Nanobody design against a Desulfovibrio cation transporter

The target is a cation transporter from Desulfovibrio, possibly a single domain of it.

Target sequence: MNTLHLLRYVRSFVDGRVRIRHPALRNGSVAALAETRLKAIAGVNAVECNPISGSVLILYDSKAIPKERLFAIGEAWAVYLDKVRGGKPADVPEF

Starting nanobody, numbered sequentially rather than by an antibody scheme: QVQLVESGGGLVQAGDSLTLSCAASGRTFSIKIMGWFRQHPGKEREFVASIIWIFGITYYADSVKGRFTISRDDVKNMVYLQMNSLKPEDTAVYYCAAATLGTSPYAAESYDYWGQGTQVTVSS

This is the structural model for those sequences.
Amino acid sequence: MNTLHLLRYVRSFVDGRVRIRHPALRNGSVAALAETRLKAIAGVNAVECNPISGSVLILYDSKAIPKERLFAIGEAWAVYLDKVRGGKPADVPEF
Amino acid sequence: QVQLVESGGGLVQAGDSLTLSCAASGRTFSIKIMGWFRQHPGKEREFVASIIWIFGITYYADSVKGRFTISRDDVKNMVYLQMNSLKPEDTAVYYCAAATLGTSPYAAESYDYWGQGTQVTVSS
Repeated sequence: MNTLHLLRYVRSFVDGRVRIRHPALRNGSVAALAETRLKAIAGVNAVECNPISGSVLILYDSKAIPKERLFAIGEAWAVYLDKVRGGKPADVPEF
Repeated sequence: QVQLVESGGGLVQAGDSLTLSCAASGRTFSIKIMGWFRQHPGKEREFVASIIWIFGITYYADSVKGRFTISRDDVKNMVYLQMNSLKPEDTAVYYCAAATLGTSPYAAESYDYWGQGTQVTVSS
């Protein structure tokens, strides 16, 4: 049974722009890792983390990243962040 | 609070097409997943199709893949189920459902709001 993680953390979404808030992103090391890895994805134009609030703003080219791929990336990161918050071993998502 | 109202059910012949509509009202900003379920006489509700509201990602039961299409109109807060190549086995009461808290697009237990249902009858 597939349980989706991402939807709990989406704060805003329009084509080309998504904002996520997750408690694990208040850890500066976690935020820096997420920022670095998300910026490396083809079609991602900007990633701005705010470790005070635990938010990340992602600007992306919606023609380069189809909605299915965007959802898959977001779900993998939401799973990772949930494991990190729970103190569990977690593999950093690769895309 | 979310209210859901289905429409578009009816009696059709095998091979026909039919479009079901679901109008959502109330606190619709809280909806994360919309789905269609159906209930055959004497059986439990079964999953048909769902759509992740903000992403438009869709899921389908194997029995309807390629024949049914779920879609949305986020301006009107409408969800549609286009049913093509209907079979007598598709005869059921169809329910629109919304998940505001649940995280499974397939499980009826994840859906906290339900419509009244609309009957679809497919004669051979």

All structures and outcomes here are computed predictions, and none has been checked by experiment.

Trial 1. Ile52→Pro and Ile54→Val are made together in the binder's CDR2. Ile52 rests against the target's Leu4 and Leu7, and Ile54 against its Val10 and Phe13. The variant ranks level with the starting design, which remains the running best. Pro52 keeps only Leu7, while Val54 holds both old partners and adds target Phe71. Elsewhere, binder Trp53, Phe55 and Tyr59 reach target Val10, Tyr60 and Leu4 respectively, but binder Lys32 and Phe55 lose Leu7. The nonpolar gains and losses probably cancel.

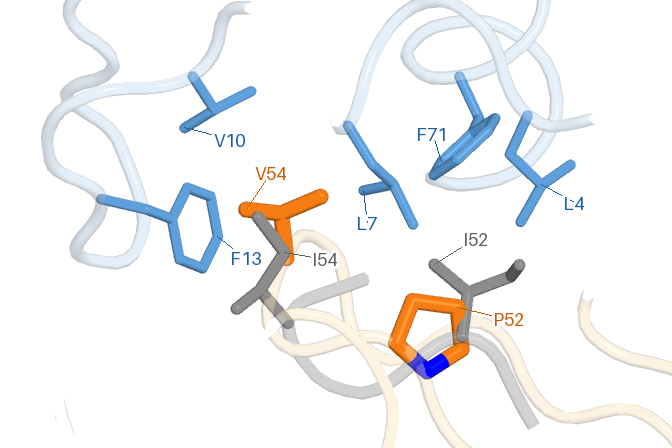
Ile52→Pro and Ile54→Val with target Leu4, Leu7, Val10, Phe13 and Phe71, showing old side chains in gray, new ones in orange and target residues in blue. Here and below, any dashes link polar atoms that lie close in one sampled model; some don't hold up in repeat predictions, and the text doesn't count them.

Trial 2. Tyr106→Arg changes a CDR3 residue that lies against Asn2, near the target's N-terminus. The ranking is essentially unchanged, and the replacement is not kept. Arg106 finds no lasting partner, although binder Ser104 gains a hydrogen bond to target Thr3. The tyrosine's contact seems either to be worth little or to be offset by that bond.

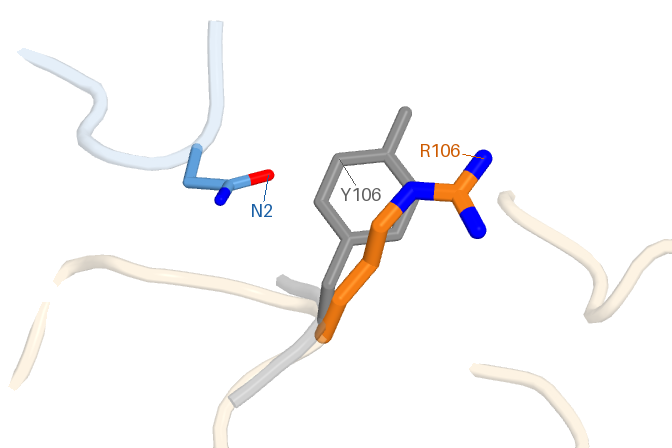
Tyr106→Arg with target Asn2.

Trial 3. Ala107→Tyr puts an aromatic ring at a CDR3 position that has no regular contact with the target. This design ranks higher and becomes the running best. Tyr107 makes no regular contact either, so the interface does not explain the gain. An effect on the shape of the loop is one possibility.

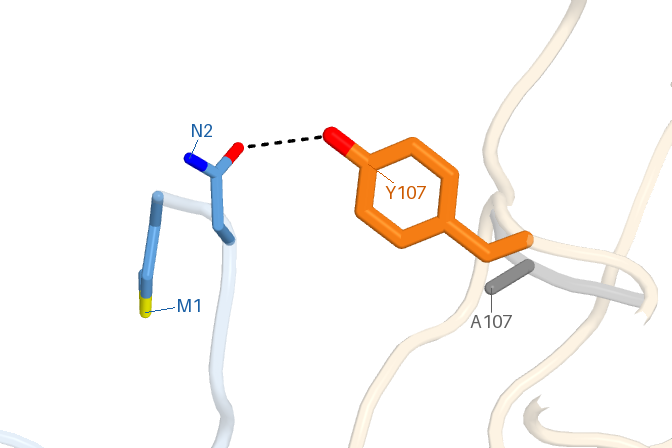
Ala107→Tyr with target Met1 and Asn2.

Trial 4. Gly56→Asp adds a negative charge to CDR2, where the glycine just grazes target Lys67. The variant ranks far lower and is dropped. Asp56 does form a salt bridge with Lys67, but the binder's Arg72 now lies close to that same positive charge. Binder Ile54 also loses target Val10, and binder Ile57 loses Lys67. The new ion pair apparently cannot make up for the repulsion and the disturbed packing.

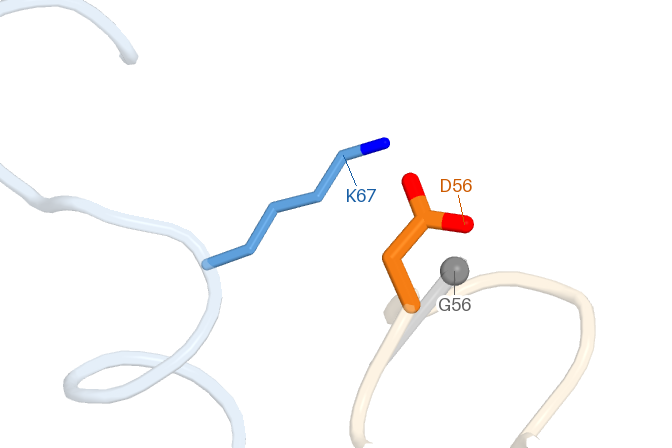
Gly56→Asp with target Lys67.

Trial 5. Ile52→Met is paired with Tyr106→Arg. In the running best, Ile52 touches target Leu7 and Phe71, and Tyr106 brushes target Met1. The pair ranks far lower and is discarded. The binder can no longer be placed reliably on the target, so its new contacts are unknown. Arg106 was harmless on its own in trial 2, which casts suspicion on the long, unbranched methionine, though Met52 is never tried alone.

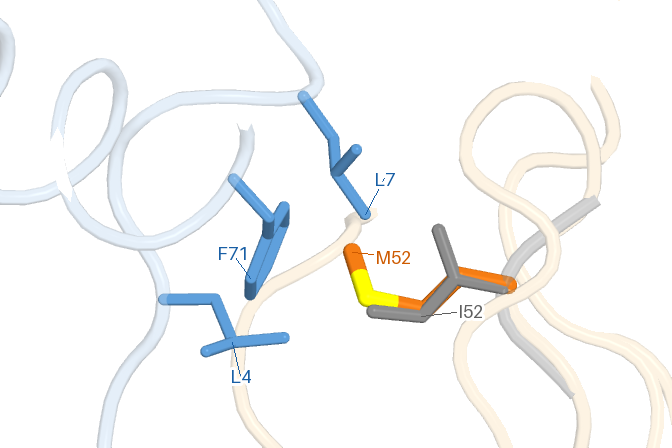
Ile52→Met with target Leu4, Leu7 and Phe71, the variant overlaid on the earlier design's pose.

Trial 6. Ile52→Leu and Ile54→Phe alter two nonpolar CDR2 residues, the first in contact with target Leu7 and Phe71 and the second with target Val10 and Phe13. Together they rank higher, and both enter the running best. Each new side chain has the same partners as the old one. Leucine's different branching or phenylalanine's broader face may fit this hydrophobic surface more closely, but the gain cannot be assigned to either.

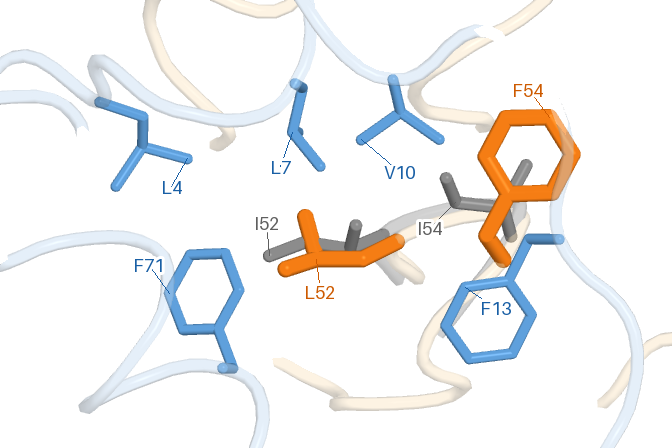
Ile52→Leu and Ile54→Phe with target Leu4, Leu7, Val10, Phe13 and Phe71.

Trial 7. Gly56→Asp is made in the updated CDR2, where the glycine's backbone hydrogen-bonds to target Lys67. The result ranks far below the running best and is set aside. A salt bridge to Lys67 takes the place of the backbone bond, and binder Leu52 gains target Leu4. As in trial 4, binder Arg72 ends up near Lys67 and binder Ile57 loses its contact with that lysine. The repeated pattern suggests that glycine allows a close approach that aspartate disrupts.

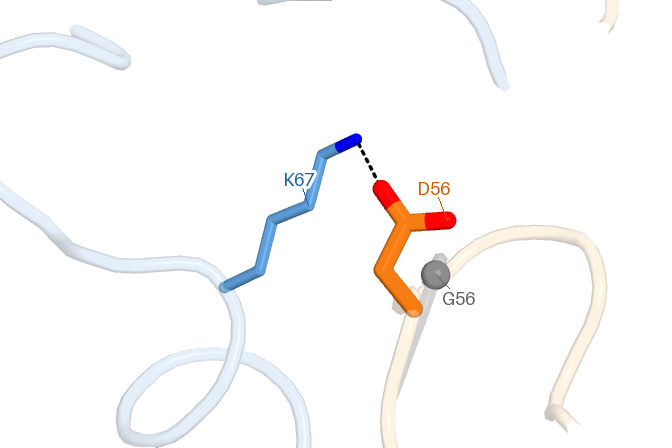
Gly56→Asp with target Lys67.

Trial 8. Phe55→Thr puts a small polar side chain in place of a CDR2 ring that lies among target Leu6, Leu7, Phe13, Leu70 and Phe71. The design ranks far lower, and Phe55 stays. The prediction settles on no dependable binding position. Phenylalanine spans nonpolar residues from distant parts of the target's sequence, and threonine is probably much too small to fill that space.

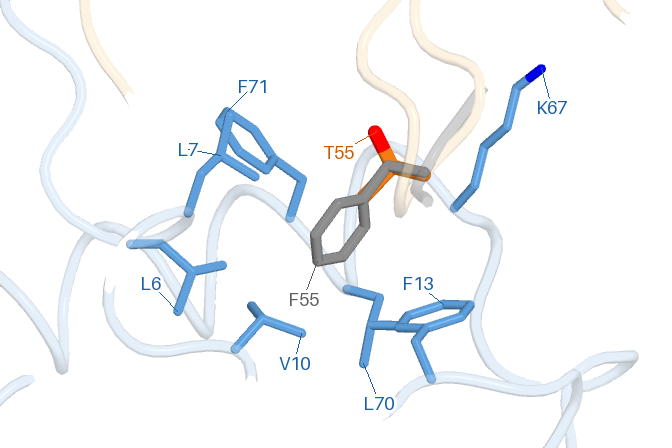
Phe55→Thr with target Leu6, Leu7, Val10, Phe13, Lys67, Leu70 and Phe71, the variant overlaid on the earlier design's pose.

Trial 9. Gly102→Pro stiffens CDR3 at a point that only skims target Leu4 and Leu7. It ranks far lower and is not carried forward. Pro102 makes a firmer contact with Leu7, so lost packing does not account for the result. The loop may need glycine's backbone freedom, or there may be little room here for any side chain.

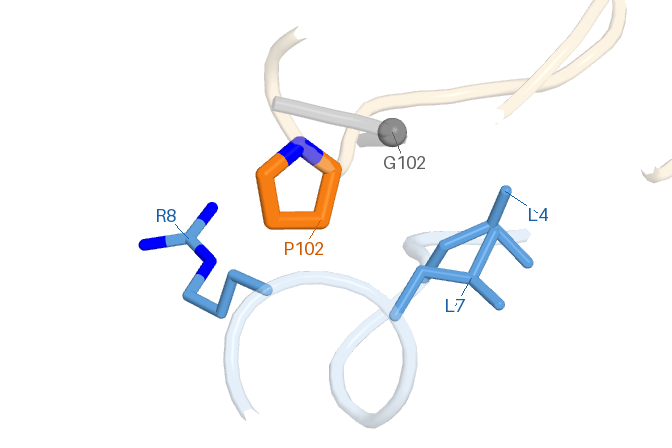
Gly102→Pro with target Leu4, Leu7 and Arg8.

Trial 10. Pro105→Arg replaces a CDR3 residue whose ring sits against target Leu4. The running best holds, as the variant ranks far lower. Its placement on the target is too uncertain for contacts to be read. Proline offers a compact nonpolar surface and restrains the backbone, and a flexible, charged arginine probably gives up both benefits.

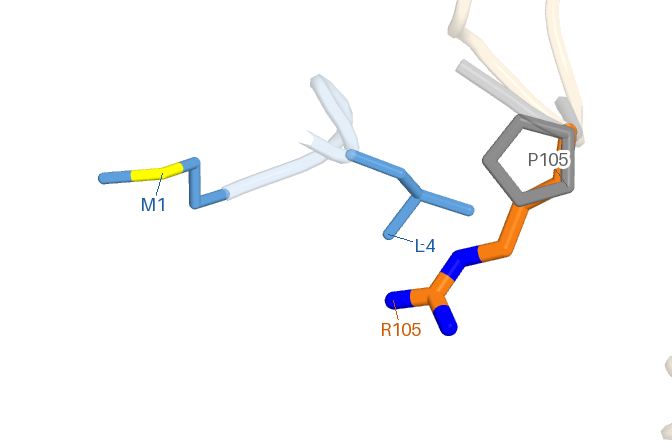
Pro105→Arg with target Met1 and Leu4.

Trial 11. Ile57→Leu exchanges one isomer for another in CDR2, where the side chain meets target Lys67, Glu68 and Phe71. The two designs rank about equally, so Ile57 is retained. Leu57 touches the same helical residues. What seems to matter here is a nonpolar group of about this size, whichever way it branches.

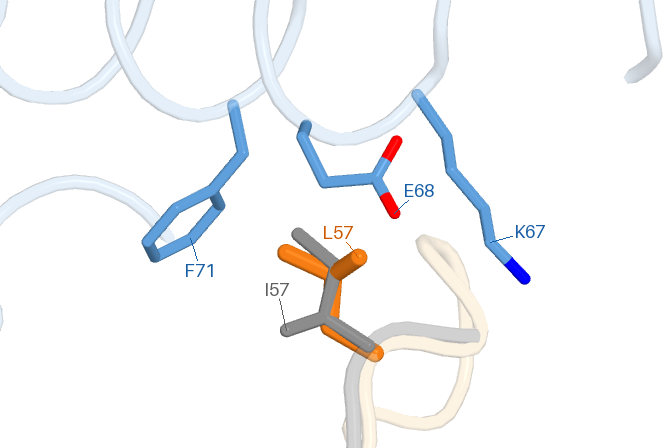
Ile57→Leu with target Lys67, Glu68 and Phe71.

Trial 12. Thr103→Lys changes the CDR3 residue that shares a backbone-to-backbone hydrogen bond with target Leu4. This variant ranks far lower and is left behind. It yields no trustworthy arrangement of the complex. Lysine could in principle make the same backbone bond, so the side chain is the likely problem. It may be too long for the site, or its charge may be unwelcome near target Arg8.

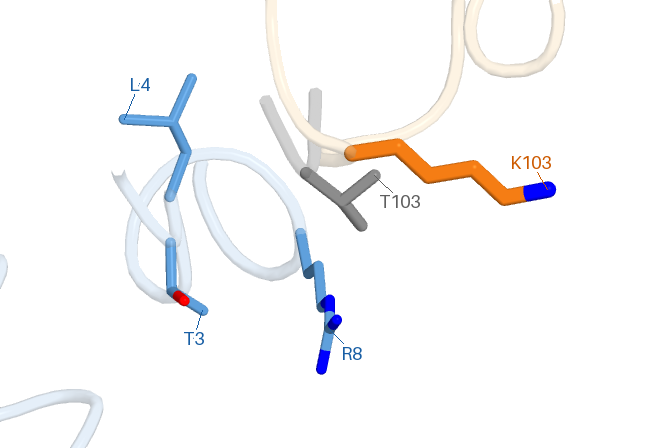
Thr103→Lys with target Thr3, Leu4 and Arg8.

Trial 13. Phe55→Leu and Tyr59→Ile remove two aromatic rings from CDR2. Phe55 contacts target Leu6, Leu7, Phe13, Leu70 and Phe71, whereas Tyr59 only brushes Phe71. The combination ranks far lower, and neither replacement is kept. How the variant would sit on the target is unresolved. Given trial 8, shrinking Phe55 is the likelier cause, but a contribution from Ile59 cannot be excluded.

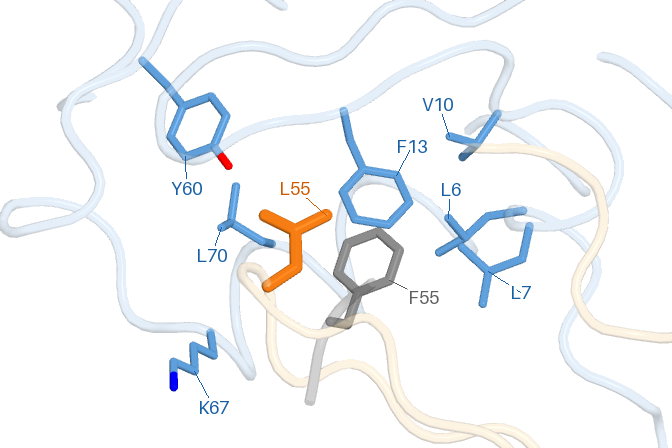
Phe55→Leu with target Leu6, Leu7, Val10, Phe13, Tyr60, Lys67 and Leu70.

Trial 14. Gly102→Met adds a long, flexible side chain where CDR3 lightly touches target Leu4 and Leu7. The design falls far lower in the ranking, and the glycine stays. No reliable binding position emerges. Proline and methionine differ greatly in their effect on the backbone, yet both fare badly, which suggests a need for glycine's small size or for a conformation that glycine adopts most easily.

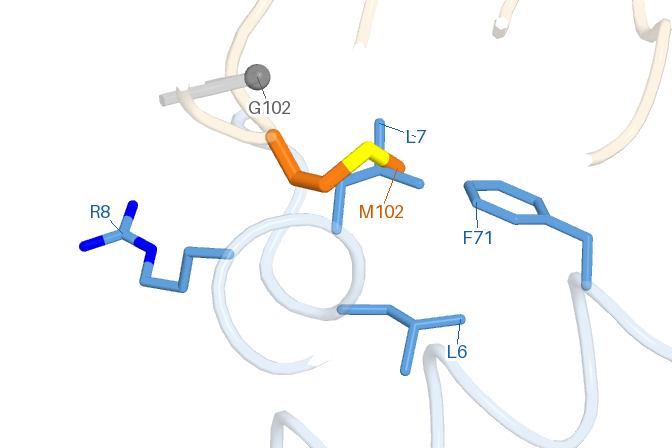
Gly102→Met with target Leu6, Leu7, Arg8 and Phe71, the variant overlaid on the earlier design's pose.

Trial 15. Thr103→Pro places a ring in the CDR3 backbone at its hydrogen bond to target Leu4. The variant ranks far lower and is not adopted. The bond survives, and Pro103 adds a contact with target Thr3. Binder Leu52 also gains target Leu4, and binder Ser104 hydrogen-bonds to the backbone of target Asn2. However, binder Gly56 and Ile57 both lose their hold on target Lys67. The altered CDR3 may seat the binder slightly differently, at the expense of CDR2.

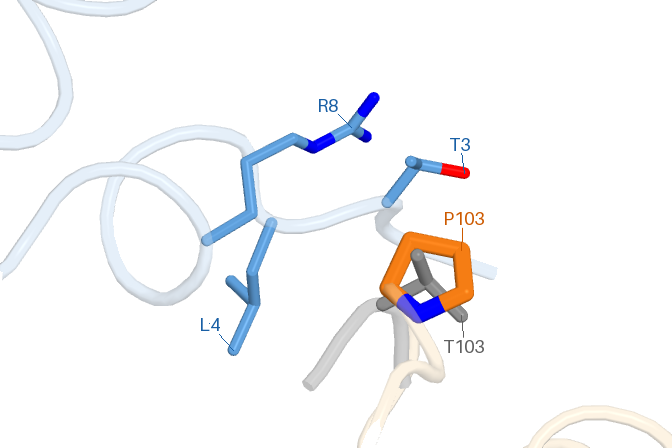
Thr103→Pro with target Thr3, Leu4 and Arg8.

Trial 16. Phe55→Leu is combined with Leu101→Ala in CDR3. Phe55 is nestled among target Leu6, Leu7, Phe13, Leu70 and Phe71, while Leu101 has only glancing contact with target Leu7 and Arg8. The pair ranks far lower, leaving the running best unchanged. The binder shifts on the target: Leu55 retains only Phe71, Ala101 has no consistent partner, and binder Gly56 loses its hydrogen bond to target Lys67. The two replacements are not separated, but the result fits the view that leucine cannot fill the space of the Phe55 ring.

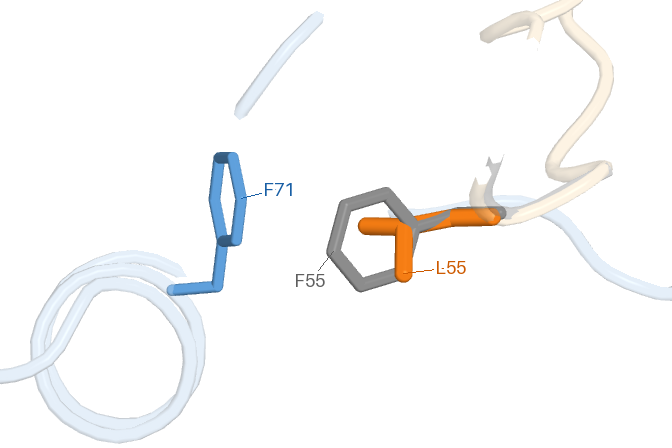
Phe55→Leu with target Phe71, the old binder overlaid on the new pose.

Trial 17. Lys32→Arg keeps a positive charge in CDR1, where the lysine lies against target Leu7 and close to the like-charged target Arg11. The replacement ranks higher and joins the running best. Arg32 preserves the Leu7 contact and adds hydrogen bonds to the backbone of target Leu7 and Val10, and the close approach to Arg11 is no longer seen. Arginine's longer reach and forked hydrogen-bond donor group probably suit the backbone carbonyls here.

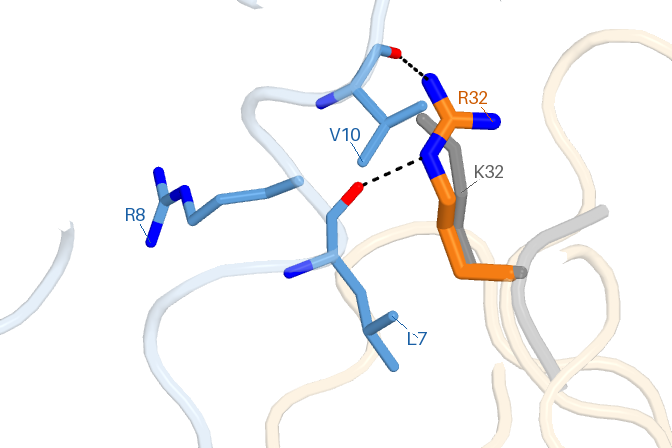
Lys32→Arg with target Leu7, Arg8 and Val10.

Trial 18. Arg32→Leu and Tyr107→Leu are made together. Arg32 touches target Leu7 and hydrogen-bonds to the backbone of Leu7 and Val10, while Tyr107 has no regular target contact. The variant ranks lower and is not kept. Leu32 still meets Leu7 but cannot form the hydrogen bonds, and Leu107 just grazes target Met1. Binder Leu52 and Phe55 gain target Leu4 and Val10 respectively, and binder Thr103 gains a hydrogen bond to the Leu4 backbone. Losing the arginine's bonds is a plausible cause, though losing Tyr107 may matter too.

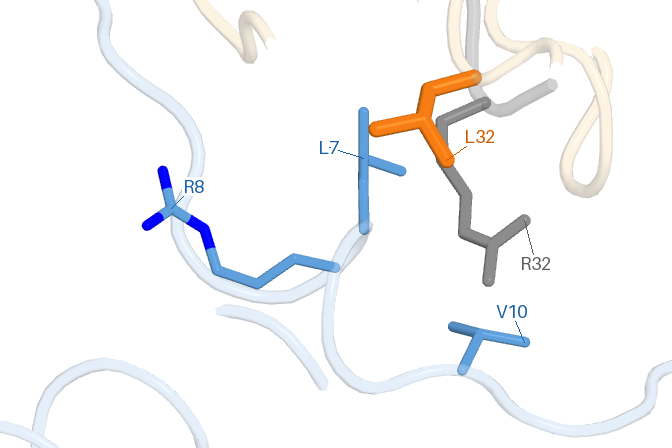
Arg32→Leu with target Leu7, Arg8 and Val10.

The best design overall comes from trial 17 and carries Lys32→Arg, Ile52→Leu, Ile54→Phe and Ala107→Tyr. It ranks far higher than the starting nanobody, and its interface is predicted with confidence.

Final sequence: QVQLVESGGGLVQAGDSLTLSCAASGRTFSIRIMGWFRQHPGKEREFVASILWFFGITYYADSVKGRFTISRDDVKNMVYLQMNSLKPEDTAVYYCAAATLGTSPYYAESYDYWGQGTQVTVSS

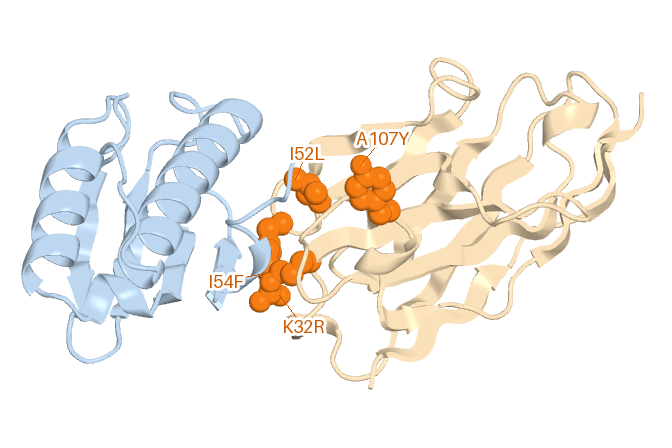
The whole final complex, with the target in pale blue, the binder in pale orange and the side chains that differ from the start as orange spheres.

For this target, the predictions favor a binder that covers the hydrophobic patch formed by target Leu4, Leu6, Leu7, Val10, Phe13, Leu70 and Phe71. CDR2 supplies most of that cover. It needs the large aromatic ring of Phe55, supported by Leu52 and Phe54, which are favored as a pair, and by isoleucine or leucine at 57. Binder Ile33 and Pro105 extend the nonpolar contact to target Leu7 and Leu4.

Around the patch, the favored polar contacts are hydrogen bonds involving backbone atoms: binder Arg32 to the main chain of target Leu7 and Val10, binder Thr103 to that of target Leu4, and the backbone of binder Gly56 to target Lys67. Tyrosine is preferred to alanine at binder position 107 for reasons the contacts do not reveal, and 106 accepts tyrosine or arginine.

The predictions argue against shrinking Phe55, replacing Gly56 with aspartate even for a salt bridge, and probably against methionine at 52. They also favor leaving Gly102, Thr103 and Pro105 alone, since every replacement tried at these CDR3 positions ranks far lower, including those that add contacts.